The target, a DUF600 family protein from Burkholderiaceae: MNDHATELVIALAKHVIGQMQITFSGWSEVYIRFDAPSDFQHGVRASYATTSGVQLISTTQHRDFIDGIMRIGTQLRDALSNNGRKFCVGLLRANSRFSYRMDYEWDDPTKWNITKLNGASGFPDGLDALAPLD

The starting binder, a nanobody: QVQLQESGGGLVQAGGSLRLSCAASGYTVSFADMGWYRQAPGKEREFVAAIYDDGFTEYADSVKGRFTISRDNAKNTVYLQMNSLKPEDTAVYYCAAVTSDGEQKEYWGQGTQVTVSS

Numbering runs sequentially along each chain, without an antibody scheme. At the site, target Arg45 forms salt bridges with binder Asp33 (CDR1) and Asp53 (CDR2), and CDR2 also reaches target Asp35, Ser58 and Thr59. CDR3 lies against target Gln55, Leu56 and the loop from Lys116 to Gly119, whose Asn118 also meets the binder's framework.

All structures and binding outcomes here are computational estimates, and none has been measured. Each mutant is made from, and compared with, the best design so far, called the baseline.

## Mutant 1

Is the G35Y, F56M, E58G mutant a weaker or stronger partner for the target?

Weaker, by prediction. In the baseline, binder Phe56 rests against target Asp35, Gln41 and Gly43, while binder Gly35 and Glu58 only graze the site. The mutant cannot be placed reliably, so losing the ring is just one possible cause.

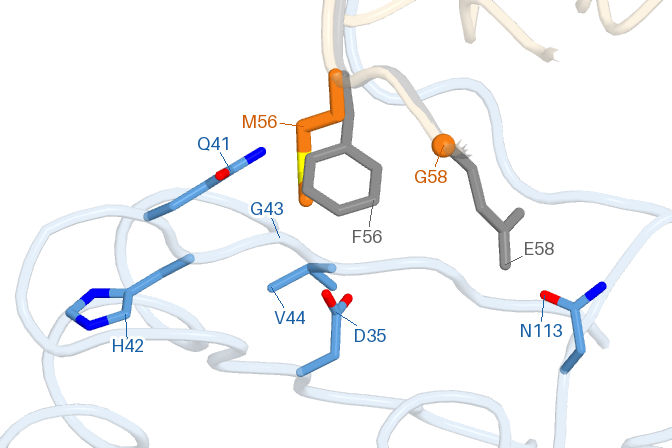
F56M and E58G overlaid on the earlier pose near target Asp35, Gln41 and Asn113, with old side chains gray, new ones orange and target residues blue. Only one of the repeated predictions is pictured each time, with dashes for its possible hydrogen bonds; the discussion ignores those that don't recur across predictions.

## Mutant 2

What happens to binding when the binder carries Y52L, A97Y and E103Q?

Predicted binding deteriorates. The edits remove the binder's Tyr52 ring from target Arg45 and put bulk at position 97, beside target Leu117. Either might hurt, but there is no dependable pose to check.

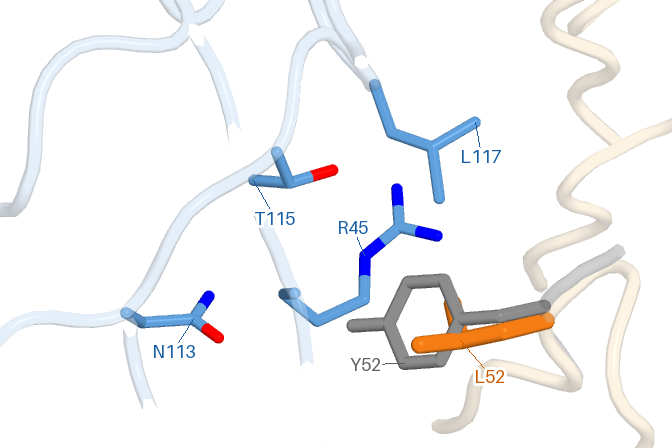
Y52L beside target Arg45, Asn113, Thr115 and Leu117.

## Mutant 3

True or false: D33R, F56H and V98H change binding very little.

False; computed binding weakens. Binder Asp33 pairs with target Arg45, so an arginine there may be repelled, and histidine may suit target Lys116 and Leu117 less than the nonpolar binder Val98 does. The mutant's own contacts are uncertain.

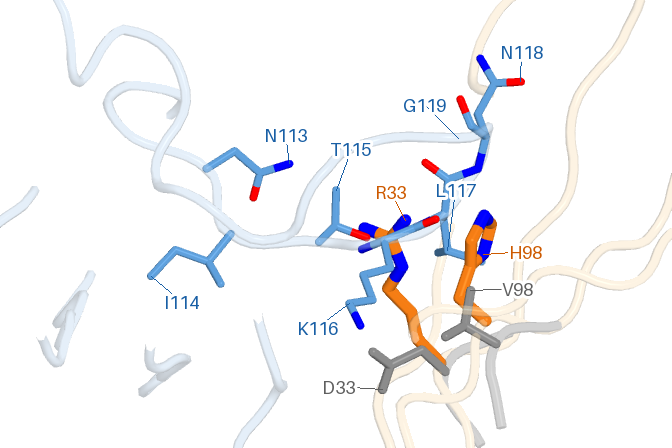
D33R and V98H overlaid on the earlier pose, along target Asn113 to Gly119.

## Mutant 4

What do F56Y and G102S do to binding?

They strengthen predicted binding, and both enter the baseline. Binder Tyr56 keeps the ring's packing, extends it to target His42 and gains a hydrogen bond to target Asp35, a natural partner for a hydroxyl. In CDR3, the Ser102 backbone bonds to target Gln55, and Gln104 settles against target Lys116. These gains seem to outweigh the loss of binder Asp53's salt bridge, though neither edit is tested alone.

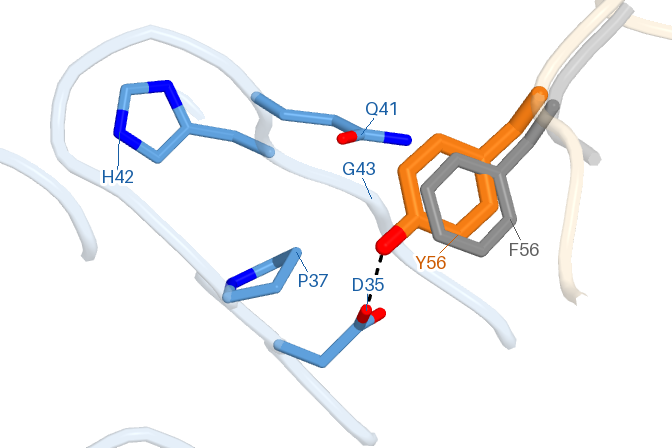
F56Y among target Asp35, Gln41, His42 and Gly43.

## Mutant 5

Is the Y56F, E58D, K105P mutant predicted to improve on the baseline?

No, it is a large step backward, with no trustworthy pose. Binder position 56 loses the hydroxyl suited to target Asp35, and Glu58, now paired with target Arg33, is shortened. Binder Lys105 has no stable contact, but proline could distort CDR3.

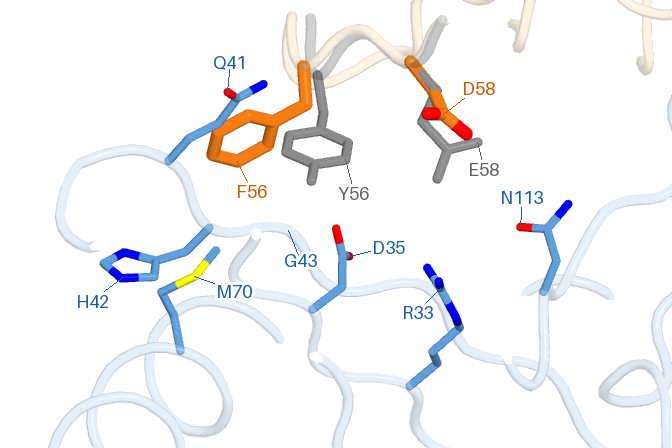
Y56F and E58D overlaid on the earlier pose, near target Arg33, Asp35 and Gln41.

## Mutant 6

Do D33W, G35K and T57S make a weaker or stronger partner?

Much weaker, the prediction suggests. Tryptophan cannot replace binder Asp33's salt bridge to target Arg45, and lysine brings a charge near the nonpolar target Leu117. Both explanations are tentative, since the mutant's placement is unresolved.

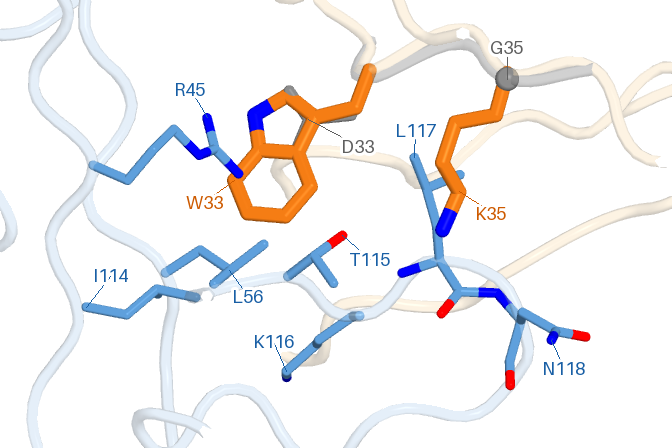
D33W and G35K overlaid on the earlier pose, near target Arg45 and Leu117.

## Mutant 7

How does binding respond when the binder carries A50Y?

It is expected to deteriorate. In CDR2, Ala50 only brushes target Leu117, whereas Tyr50 presses against it. Although binder Asp53 gains a hydrogen bond to target Thr59, binder Asp33, Ser102 and Gln104 lose interactions with target Leu117, Gln55 and Lys116, respectively. The large ring seems to win its contact by unsettling others.

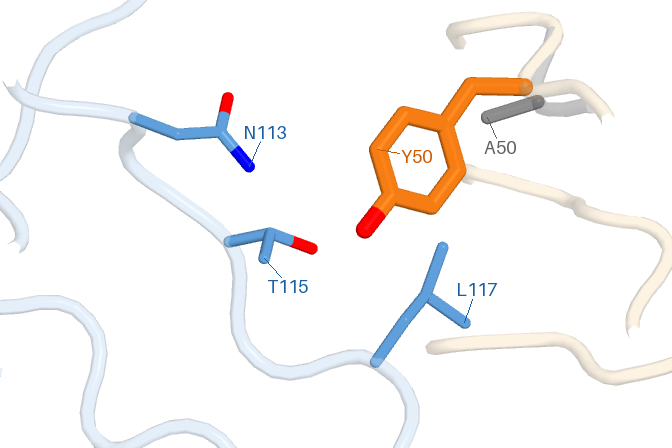
A50Y beside target Asn113, Thr115 and Leu117.

## Mutant 8

True or false: M34S leaves binding about level with the baseline.

False; modelled binding improves, and Ser34 is carried forward. This CDR1 position hardly meets target Leu117 with either side chain. Binder Asp53 gains packing against target Thr59, while binder Tyr37 and Tyr56 each lose some elsewhere. The contacts do not explain the gain, which may be an indirect effect on loop shape.

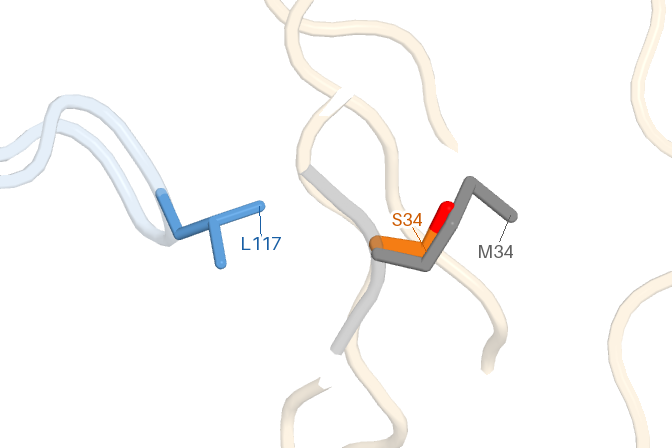
M34S near target Leu117.

## Mutant 9

What effect do F31Y, D53W and V98I have on binding?

They weaken it sharply in the model, leaving no reliable pose. In this baseline, binder Asp53 again pairs with target Arg45 and hydrogen-bonds to target Ser58, Thr59 and Thr60. Tryptophan probably fits that polar niche badly, though the two milder edits also alter contacting residues.

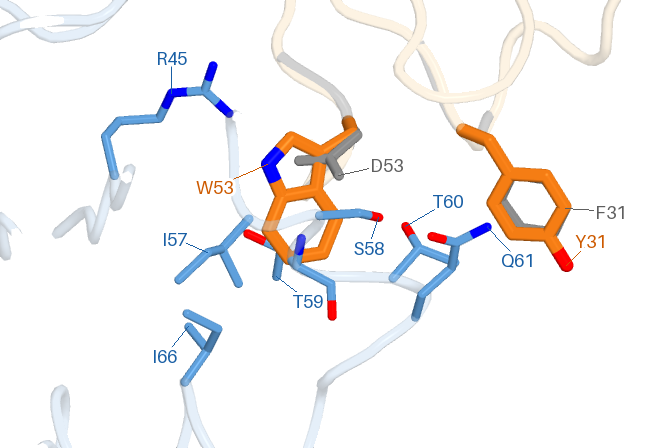
D53W and F31Y overlaid on the earlier pose, near target Arg45 and Ser58 to Gln61.

## Mutant 10

Would Y52F with D53H be predicted to improve on the baseline?

No, the pair falls far behind. Binder Phe52 still lies against target Arg45, but His53 keeps only target Thr59 among the aspartate's partners. Binder Asp33 also loses its salt bridge to target Arg45, while binder Glu58 gains one. The thinner network at position 53 is the likelier cause.

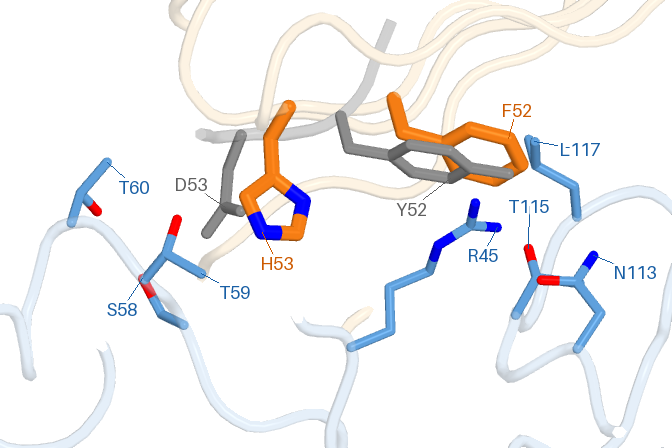
D53H and Y52F beside target Arg45, Ser58, Thr59 and Thr60.

## Mutant 11

Is the D33Q, D53S mutant a weaker or stronger partner?

Far weaker, as computed. Binder Gln33 finds new hydrogen bonds along target Ile114 to Lys116, but Ser53 holds only target Thr59, and both salt bridges to target Arg45 vanish. Target Asp35 also loses its bond to binder Tyr56 and faces the like charge of binder Asp54. The new bonds apparently cannot cover these losses.

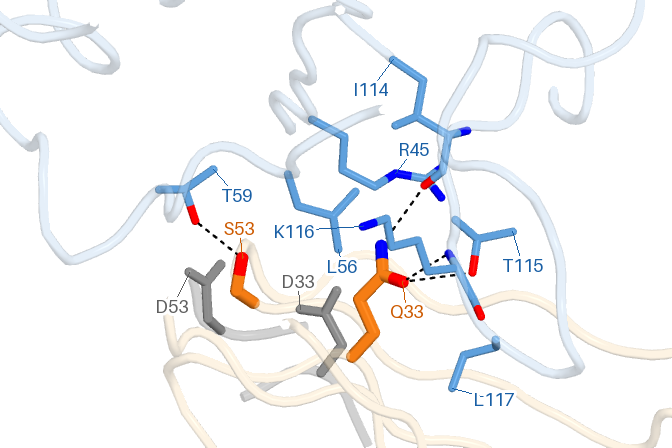
D33Q and D53S with target Arg45, Thr59 and Ile114 to Leu117.

## Mutant 12

What happens to binding with F31L, G55D and S100L?

Predicted binding improves greatly, and all three join the baseline. In CDR3, Ser100 merely skims target Gln61, while Leu100 nestles against target Leu56 and Ser58, plausibly burying nonpolar surface. Binder Leu31 eases away from target Thr60, where binder Asp53 gains packing and trades one hydrogen bond for another. Binder Asp55 makes no lasting contact, and Asp33 loses its salt bridge. No single edit can take the credit.

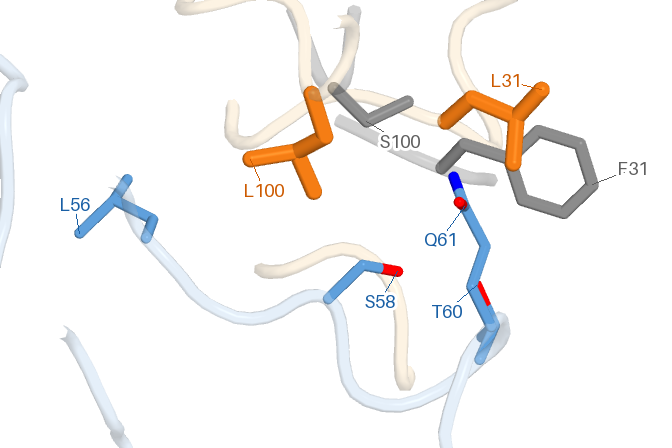
S100L and F31L beside target Leu56, Ser58, Thr60 and Gln61.

## Mutant 13

True or false: A50I with A96W makes little difference to binding.

False; predicted binding drops steeply. Both larger side chains reach target Leu117, and binder Trp96 also meets target Asn118. However, binder Asp33 and Trp108 lose their packing on those same residues. As with A50Y, added bulk seems to displace existing contacts.

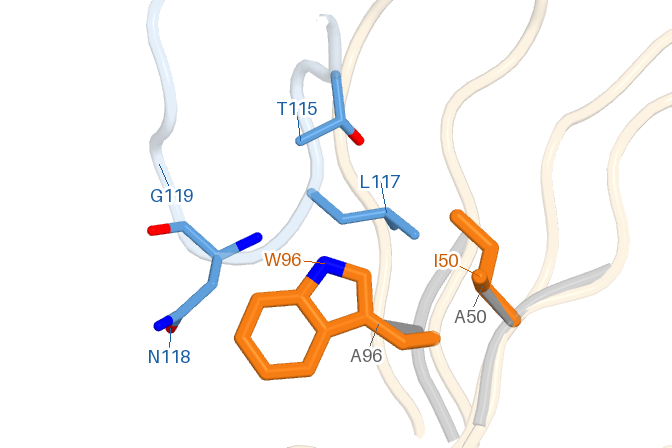
A96W and A50I near target Thr115, Leu117 and Asn118.

## Mutant 14

What do Y56H and V98E do to binding?

They greatly weaken computed binding. Binder His56 still bonds to target Asp35 but no longer covers target Gln41 and His42. Binder Glu98 bonds to the backbone of target Lys116, yet sets a charge against target Leu56 and Leu117. The smaller ring and a partly buried acid may cost more than two salt bridges gained elsewhere return.

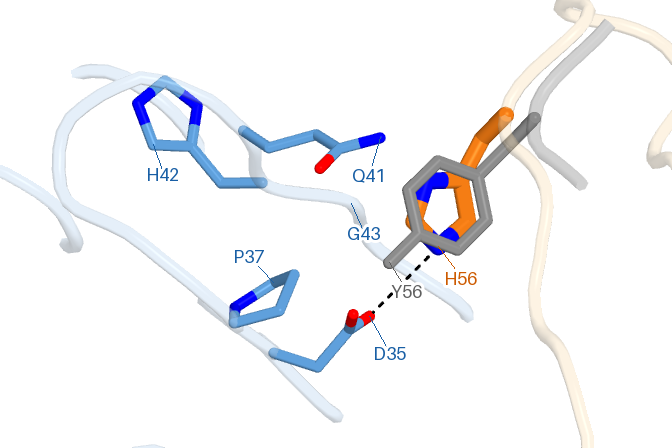
Y56H among target Asp35, Gln41, His42 and Gly43.

## Mutant 15

Is the D33P, D53L, T57W mutant expected to improve on the baseline?

No, it is a major setback. Leucine cannot reproduce binder Asp53's side-chain hydrogen bonding along target Ser58 to Thr60, and proline may reshape CDR1 beside target Leu117. Without a credible pose, these remain inferences.

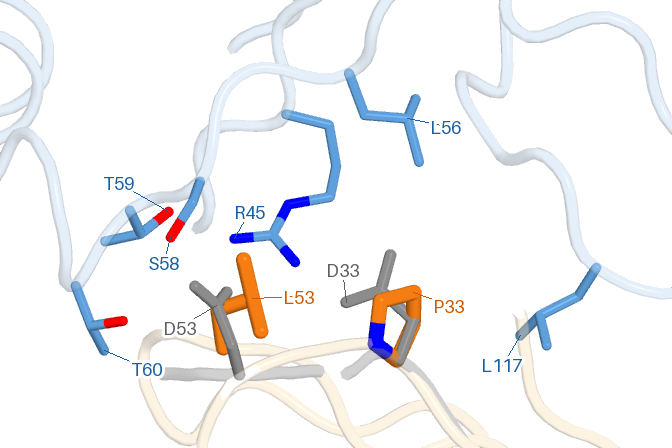
D53L and D33P overlaid on the earlier pose, near target Arg45, Ser58 to Thr60 and Leu117.

## The resulting design

The best design overall: QVQLQESGGGLVQAGGSLRLSCAASGYTVSLADSGWYRQAPGKEREFVAAIYDDDYTEYADSVKGRFTISRDNAKNTVYLQMNSLKPEDTAVYYCAAVTLDSEQKEYWGQGTQVTVSS

It carries F31L, M34S, G55D, F56Y, S100L and G102S, and is predicted to bind far better than the start, with a confidently modelled interface.

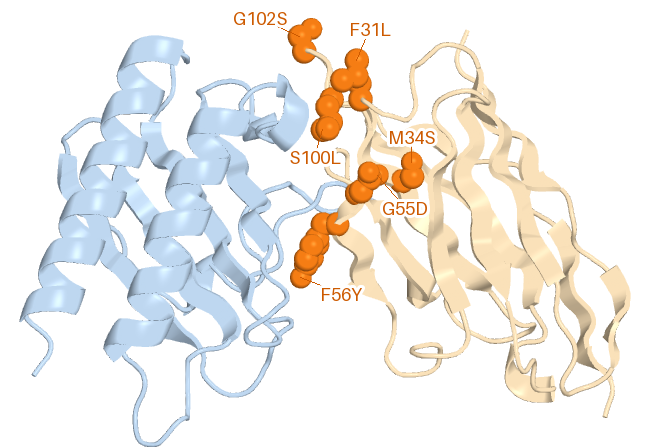
The final complex, with the target pale blue, the binder pale orange and side chains that differ from the start as orange spheres.

## What does this target want from a binder?

In CDR2, the predictions favor a short acid at position 53 to hydrogen-bond along target Ser58 to Thr60, and tyrosine at 56 to bond with target Asp35 while covering Gln41 to Gly43. The favored designs meet target Arg45 with a ring at binder position 52 and a nearby acid, finally Asp54.

In CDR3, they favor nonpolar Val98 against target Lys116 and Leu117, and Leu100 against target Leu56. Binder Ser102, Gln104 and Glu106 supply hydrogen bonds, while framework Tyr37 and Trp108 rest on target Asn118. Serine is preferred to methionine at binder position 34, for unclear reasons.

The predictions argue against replacing binder Asp53 or Asp33, putting polar side chains at 98, or crowding target Leu117 from binder positions 35, 50, 96 and 97. Of these cautions, only the one at position 50 is supported by an edit made alone.